# Mutating a minibinder against a surface-adhesin protein E-like target

The target is a surface-adhesin protein E-like domain-containing protein from unclassified Betaproteobacteria.

Target sequence: MKKILFSNIKSFYLLLLVWFSFDAQAAEWVKYGSDGNGDNFYVDIESIKINDNIVIFSGLRDLAQPEKNFGSLSGTGKFKVDCAEKRTMLLAYNFFSLNMGKGELITAIPIRVKEWFYPPKNSIGNKQIKFLCNFNKQT

Starting minibinder: MNKELKKYLKFLVKEYLKSGDKFSLKTFLGIVRIMSDMNDVPYKEIVEYVMGKIKELEKEEEQ

Predicted complex (target, then binder):
């Protein structure tokens, strides 16, 4: 008699899971730097995963002006930092139509070059390394 | 630009040239822009460097 009730319970539970997962996926952007163009740089501190000297995390570049090639106002990336060697690897990058990673995904960059780069002292990339390697999230 | 960034950019250029349609110019310049920002190199300077490397490698292939 209540097949619909059983389906409604499963659908209701799935809707609750989607609703909670959406909230649990919310980023917590913490600013670690800016550049001379008025662009701001953030780390999602909820994304940080640490294993020994290796830190994997999500970063955000928030633009003061639309990017010329894509017309984007922000980009998000996945990065790996090696705190021992003070180096970074770009793993993924997405350009978004609005600030703070919002709006439409304009493009996802296929990262075909998974190589370390070594940001110089006082660069945005070096500030990112310092932020991640000094992060005291109980670890 | 430091030596390590030049090494990264040379590898990026080589991957760009061998990848054909799979690695568009816009995508390539997107990665170049990310490297410009992360390493605090003016975008014009880093683009001139990678374009110069592209021309250099294309000339070598023709010979």

Every structure here is a computed model, and every binding outcome is predicted from those models rather than measured.

## Round 1: R33I and M38H

On binder helix 2, R33 sits near the target's like-charged R61, while M38 contacts target F79, F117 and G125. With both mutated, the predicted hold is looser, so the starting design remains the baseline.

I33 lies against target N69, F70 and F95, and H38 keeps methionine's partners. Polar histidine may suit that aromatic patch poorly, though either mutation could be responsible.

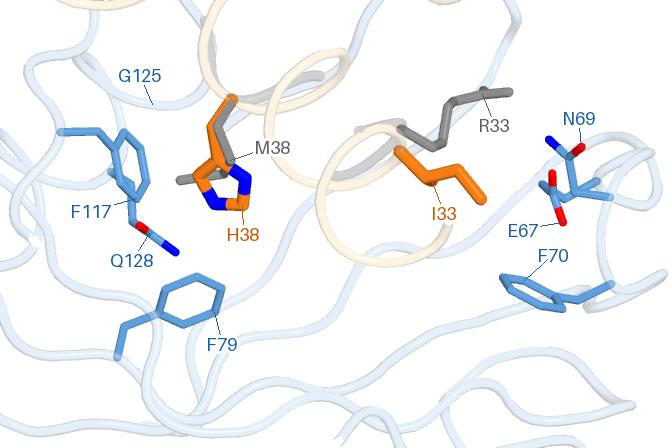
M38H and R33I near target F70, F79 and F117, with old side chains gray, new ones orange and target residues blue. In every panel, a dashed line is a polar contact in that particular model; the description keeps to bonds found in a majority of the models.

## Round 2: E4Y and F23W

Binder E4, on helix 1, touches target Y118, and loop residue F23 touches target R112. Predicted affinity holds steady after these mutations, and the baseline stays.

Both replacements keep the same partners, so the added ring surface apparently finds little more to cover.

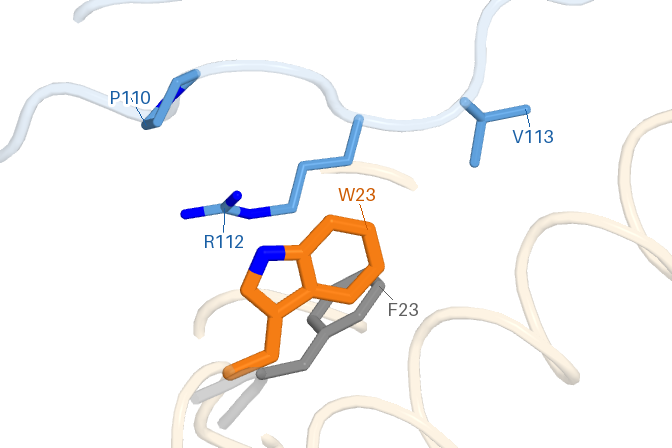
F23W beside target P110, R112 and V113.

## Round 3: R33E and I34T

This pair reverses the binder's charge near target R61 and replaces I34, which rests on target L90 and Y93. The variant is modelled as a much weaker binder than the baseline and is dropped.

E33 forms a salt bridge with R61 but approaches the target's acidic E67. T34 hydrogen-bonds to R61 and loses L90. Repulsion and lost hydrophobic contact may outweigh the new bonds.

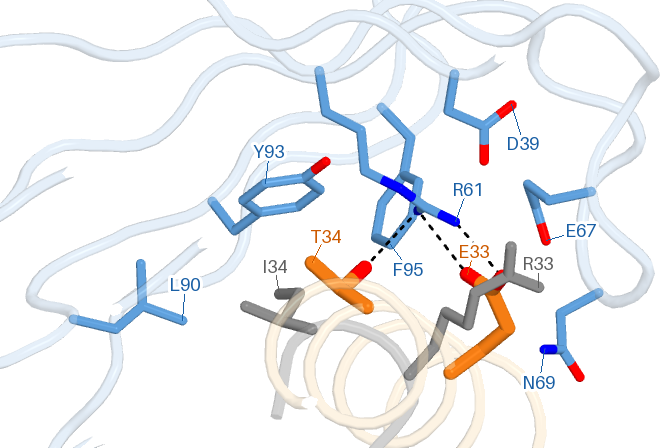
I34T and R33E among target R61, E67, L90 and Y93.

## Round 4: Y8N and I34Y

Binder Y8, on helix 1, covers target V113, E115 and F117, while I34 meets target L90 and Y93. Relative to the baseline, the pair is expected to bind far worse.

No reliable pose emerges. Removing a useful ring at 8 and crowding position 34 are both plausible causes.

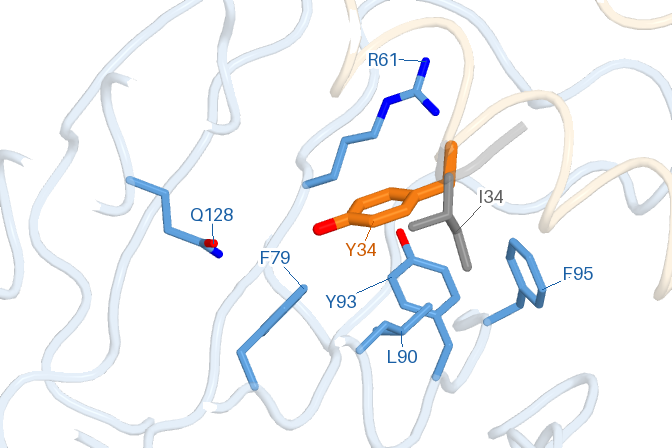
I34Y with target F79, L90 and Y93.

## Round 5: D37L and D40E

Binder D37, on helix 2, forms a salt bridge with target R61. Loop residue D40 touches target S123 and hydrogen-bonds to the I124 backbone. The predicted effect of mutating both is a looser hold.

E40 preserves the backbone bond, while L37 touches R61 without pairing with its charge. Depriving arginine of that polar partner is the likelier cost.

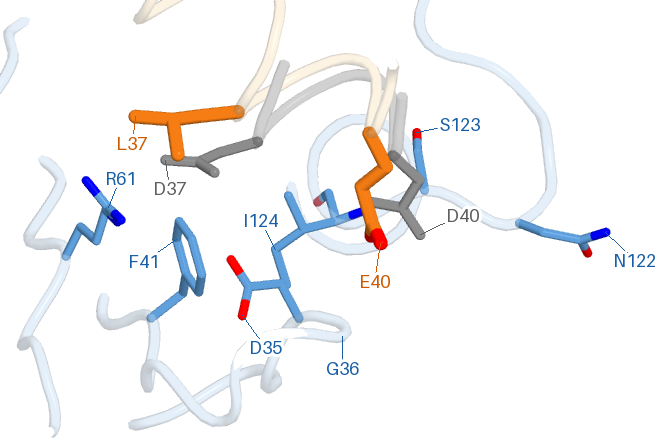
D40E and D37L near target R61, S123 and I124.

## Round 6: R33Y and N39M

Binder R33 neighbours target R61, and N39, at the end of helix 2, touches target P120. With these mutations, computed affinity falls sharply.

Y33 hydrogen-bonds to R61, and M39 moves onto target F117 and P119. Meanwhile, binder L12 and E15 lose target V113, so the local gains may come at helix 1's expense.

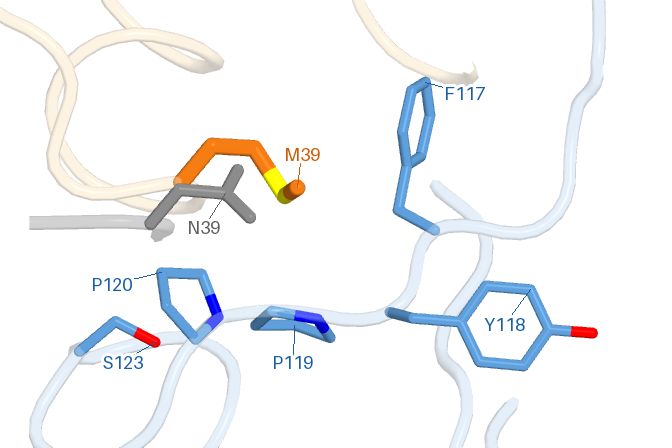
N39M beside target F117, P119 and P120.

## Round 7: E4D and Y43W

Binder E4 leans on target Y118, and Y43, on helix 3, hydrogen-bonds to target N69. The variant is predicted to be neither stronger nor weaker, leaving the baseline unchanged.

D4 still reaches Y118, whereas W43 finds no lasting partner. The bond to N69 therefore looks dispensable.

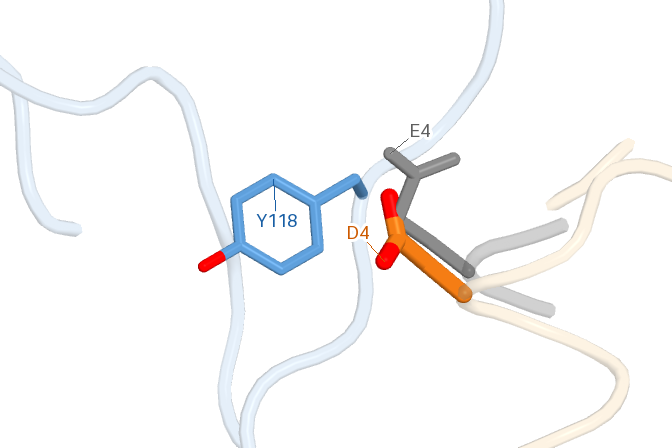
E4D next to target Y118.

## Round 8: I34V and D37T

These mutations trim binder I34, against target L90 and Y93, and remove D37's salt bridge with target R61. The pair is predicted to bind better than the baseline and replaces it.

V34 retains both partners. T37 hydrogen-bonds to R61 and also reaches target F41. Threonine may satisfy the arginine while adding nonpolar contact, but neither mutation is tested alone.

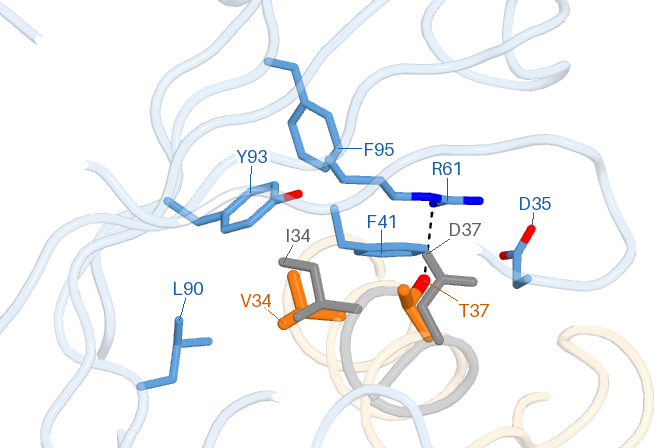
D37T and I34V among target F41, R61, L90 and Y93.

## Round 9: E15L and V34A

Binder E15, on helix 1, contacts target V113, and V34 sits against target L90 and Y93. With both changed, the modelled hold is far looser.

The binder cannot be placed confidently. Alanine may be too small for this hydrophobic site, although E15L could also contribute.

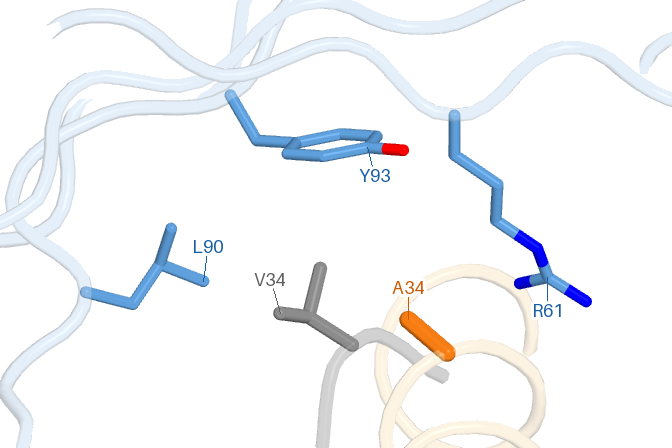
V34A near target R61, L90 and Y93.

## Round 10: K26Y and T37Y

On binder helix 2, K26 touches target F70 and T107, while T37 engages target F41 and R61. When both become tyrosine, predicted affinity drops steeply.

The pose is too uncertain to interpret. One guess is that the bulky rings keep the helix from seating.

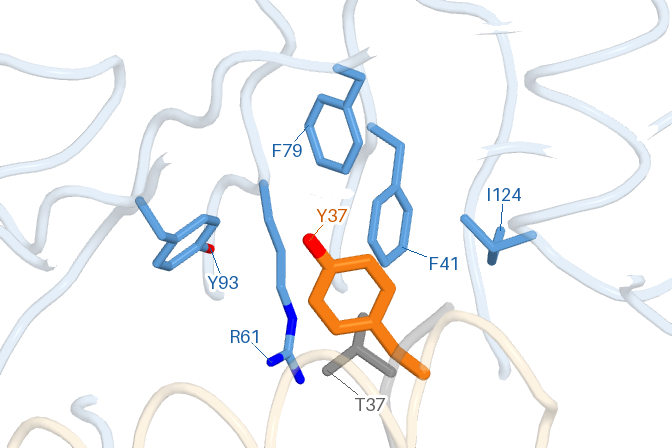
T37Y with target F41, R61 and F79.

## Round 11: R33A and N39Q

In this baseline, binder R33 forms a salt bridge with target E67 while remaining near R61, and binder N39 touches target P120. The variant is computed to be a much weaker binder.

A33 makes no persistent contact, Q39 keeps P120, and binder F23 loses target R112. Emptying position 33 could hurt, as could lengthening 39.

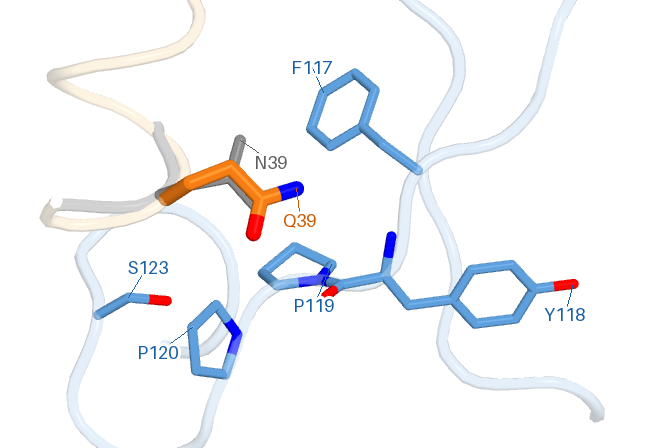
N39Q beside target F117, P119 and P120.

## Round 12: R33M and V34L

Binder R33 again gives up its charge pairing with target E67, and V34, against target L90 and Y93, grows. Relative to the baseline, predicted binding is worse.

M33 touches target E67 and F95, while L34 keeps Y93 but loses L90. Leucine's shape may fit less well than that of valine or isoleucine.

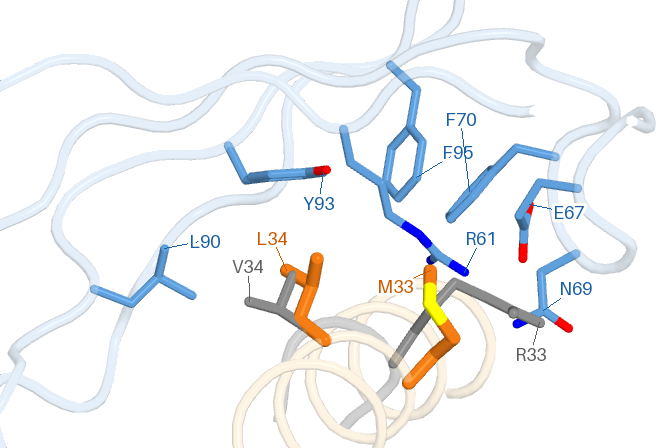
R33M and V34L among target E67, L90, Y93 and F95.

## Round 13: F11W and R33N

Binder F11, on helix 1, covers target V113 and E115, and R33 lies near target R61 and E67. The predicted hold is tighter, and this variant becomes the baseline.

W11 adds target K114, while N33 hydrogen-bonds to target N69 and touches F95. The larger ring may help, as may a compact polar group at 33. Removing that charge is evidently no guarantee, since earlier variants with neutral replacements fare worse.

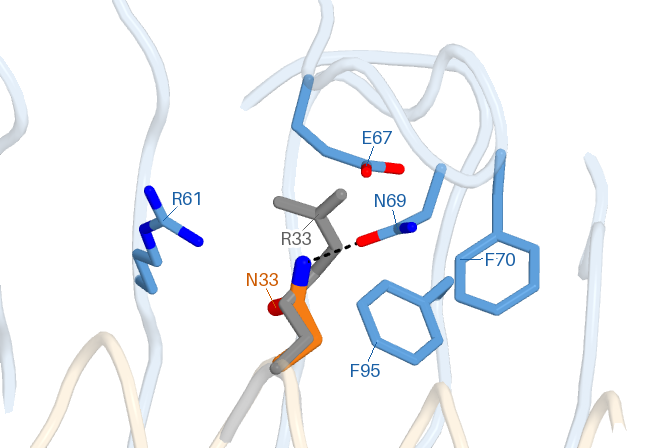
R33N near target R61, E67, N69 and F95.

## Round 14: S19H and N39M

Binder S19, on helix 1, has no regular target partner, and N39 rests against target P120. With these substitutions, expected affinity falls a long way.

H19 only grazes target R112. M39 spreads across target F117 through P120, but binder I31 and M35 lose target L90, and D40 loses its bond to target I124. Methionine may be nudging helix 2 out of place.

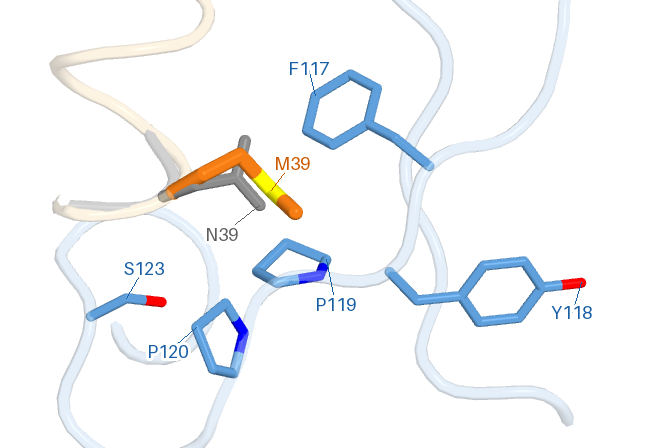
N39M alongside target F117, Y118, P119 and P120.

## Round 15: Y8F and N39M

Binder Y8 now contacts target E115, W116 and F117, with N39 still on target P120. The variant is modelled as weaker than the baseline.

The binder shifts: F8 meets target I111, V113 and F117, M39 meets F117 and P119, and binder W11 loses target K114 and E115. N39M has now lost with different companions, which casts suspicion on it without isolating it.

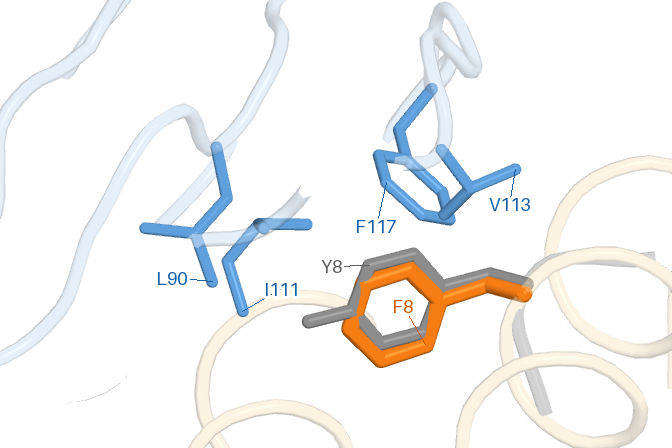
Y8F near target I111, V113 and F117, with the old binder overlaid on the new pose.

## Round 16: T27M and I54V

Binder T27, on helix 2, brushes target I109 and P110, while I54, on helix 3, has no consistent target contact. Compared with the baseline, the pair is expected to bind worse.

M27 settles on I109 and V54 remains unengaged, but binder N33, V34 and D40 lose contacts. Either mutation might subtly reposition helix 2.

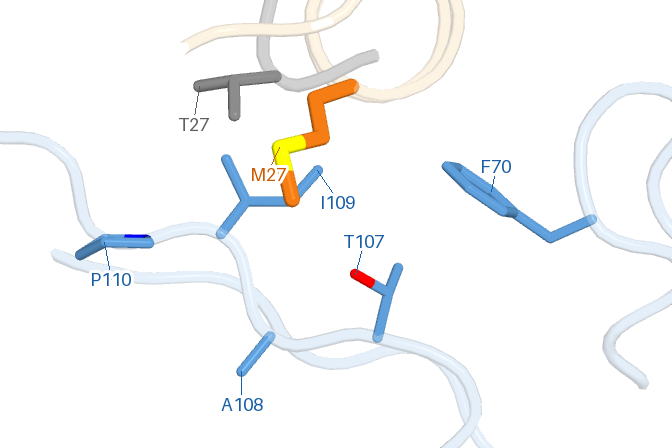
T27M beside target F70, I109 and P110.

## Round 17: E4D and S19H

Binder E4 touches target Y118, while S19 lacks a stable partner. Predicted affinity stays level after both mutations, and the baseline is kept.

D4 retains Y118 and H19 merely skims target V113. This apparent tolerance of S19H points to N39M as the problem in round 14.

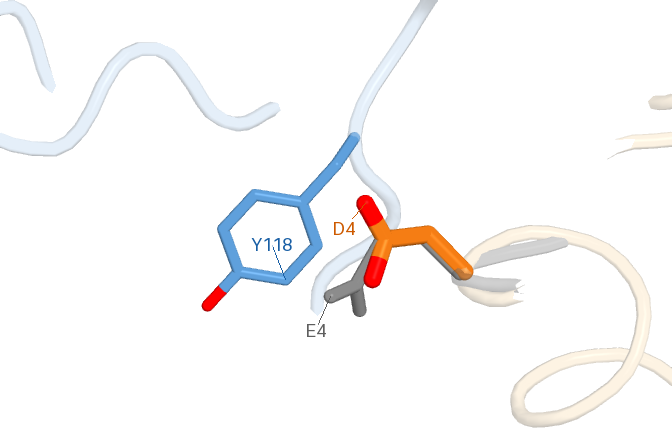
E4D against target Y118.

## What this target wants from a binder

The best design carries F11W, R33N, I34V and D37T. Its interface is confidently modelled, and it is predicted to bind better than the start.

Final sequence: MNKELKKYLKWLVKEYLKSGDKFSLKTFLGIVNVMSTMNDVPYKEIVEYVMGKIKELEKEEEQ

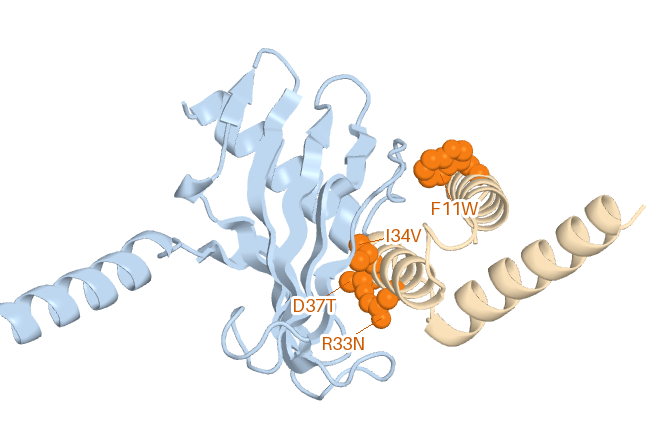
The final complex, with the target pale blue, the binder pale orange and the mutated side chains as orange spheres.

The predictions favor a hydrophobic face on binder helix 2, where I31, V34, M35 and M38 cover target L90, Y93, I109, I111 and F117. Alongside it, they favor compact, neutral hydrogen-bonding residues: asparagine at 33 for target N69 and threonine at 37 for target R61. On helix 1, aromatic Y8 and W11 cover target V113 through F117, while the binder's D40 bonds to the target's I124 backbone.

The models argue against lengthening binder N39, against tiny, polar or bulky residues at 34, and against leucine or tyrosine at 37. Positions 4, 19, 23 and 43 appear to tolerate the substitutions tried. Because all mutations come in pairs, these single-position preferences remain inferences.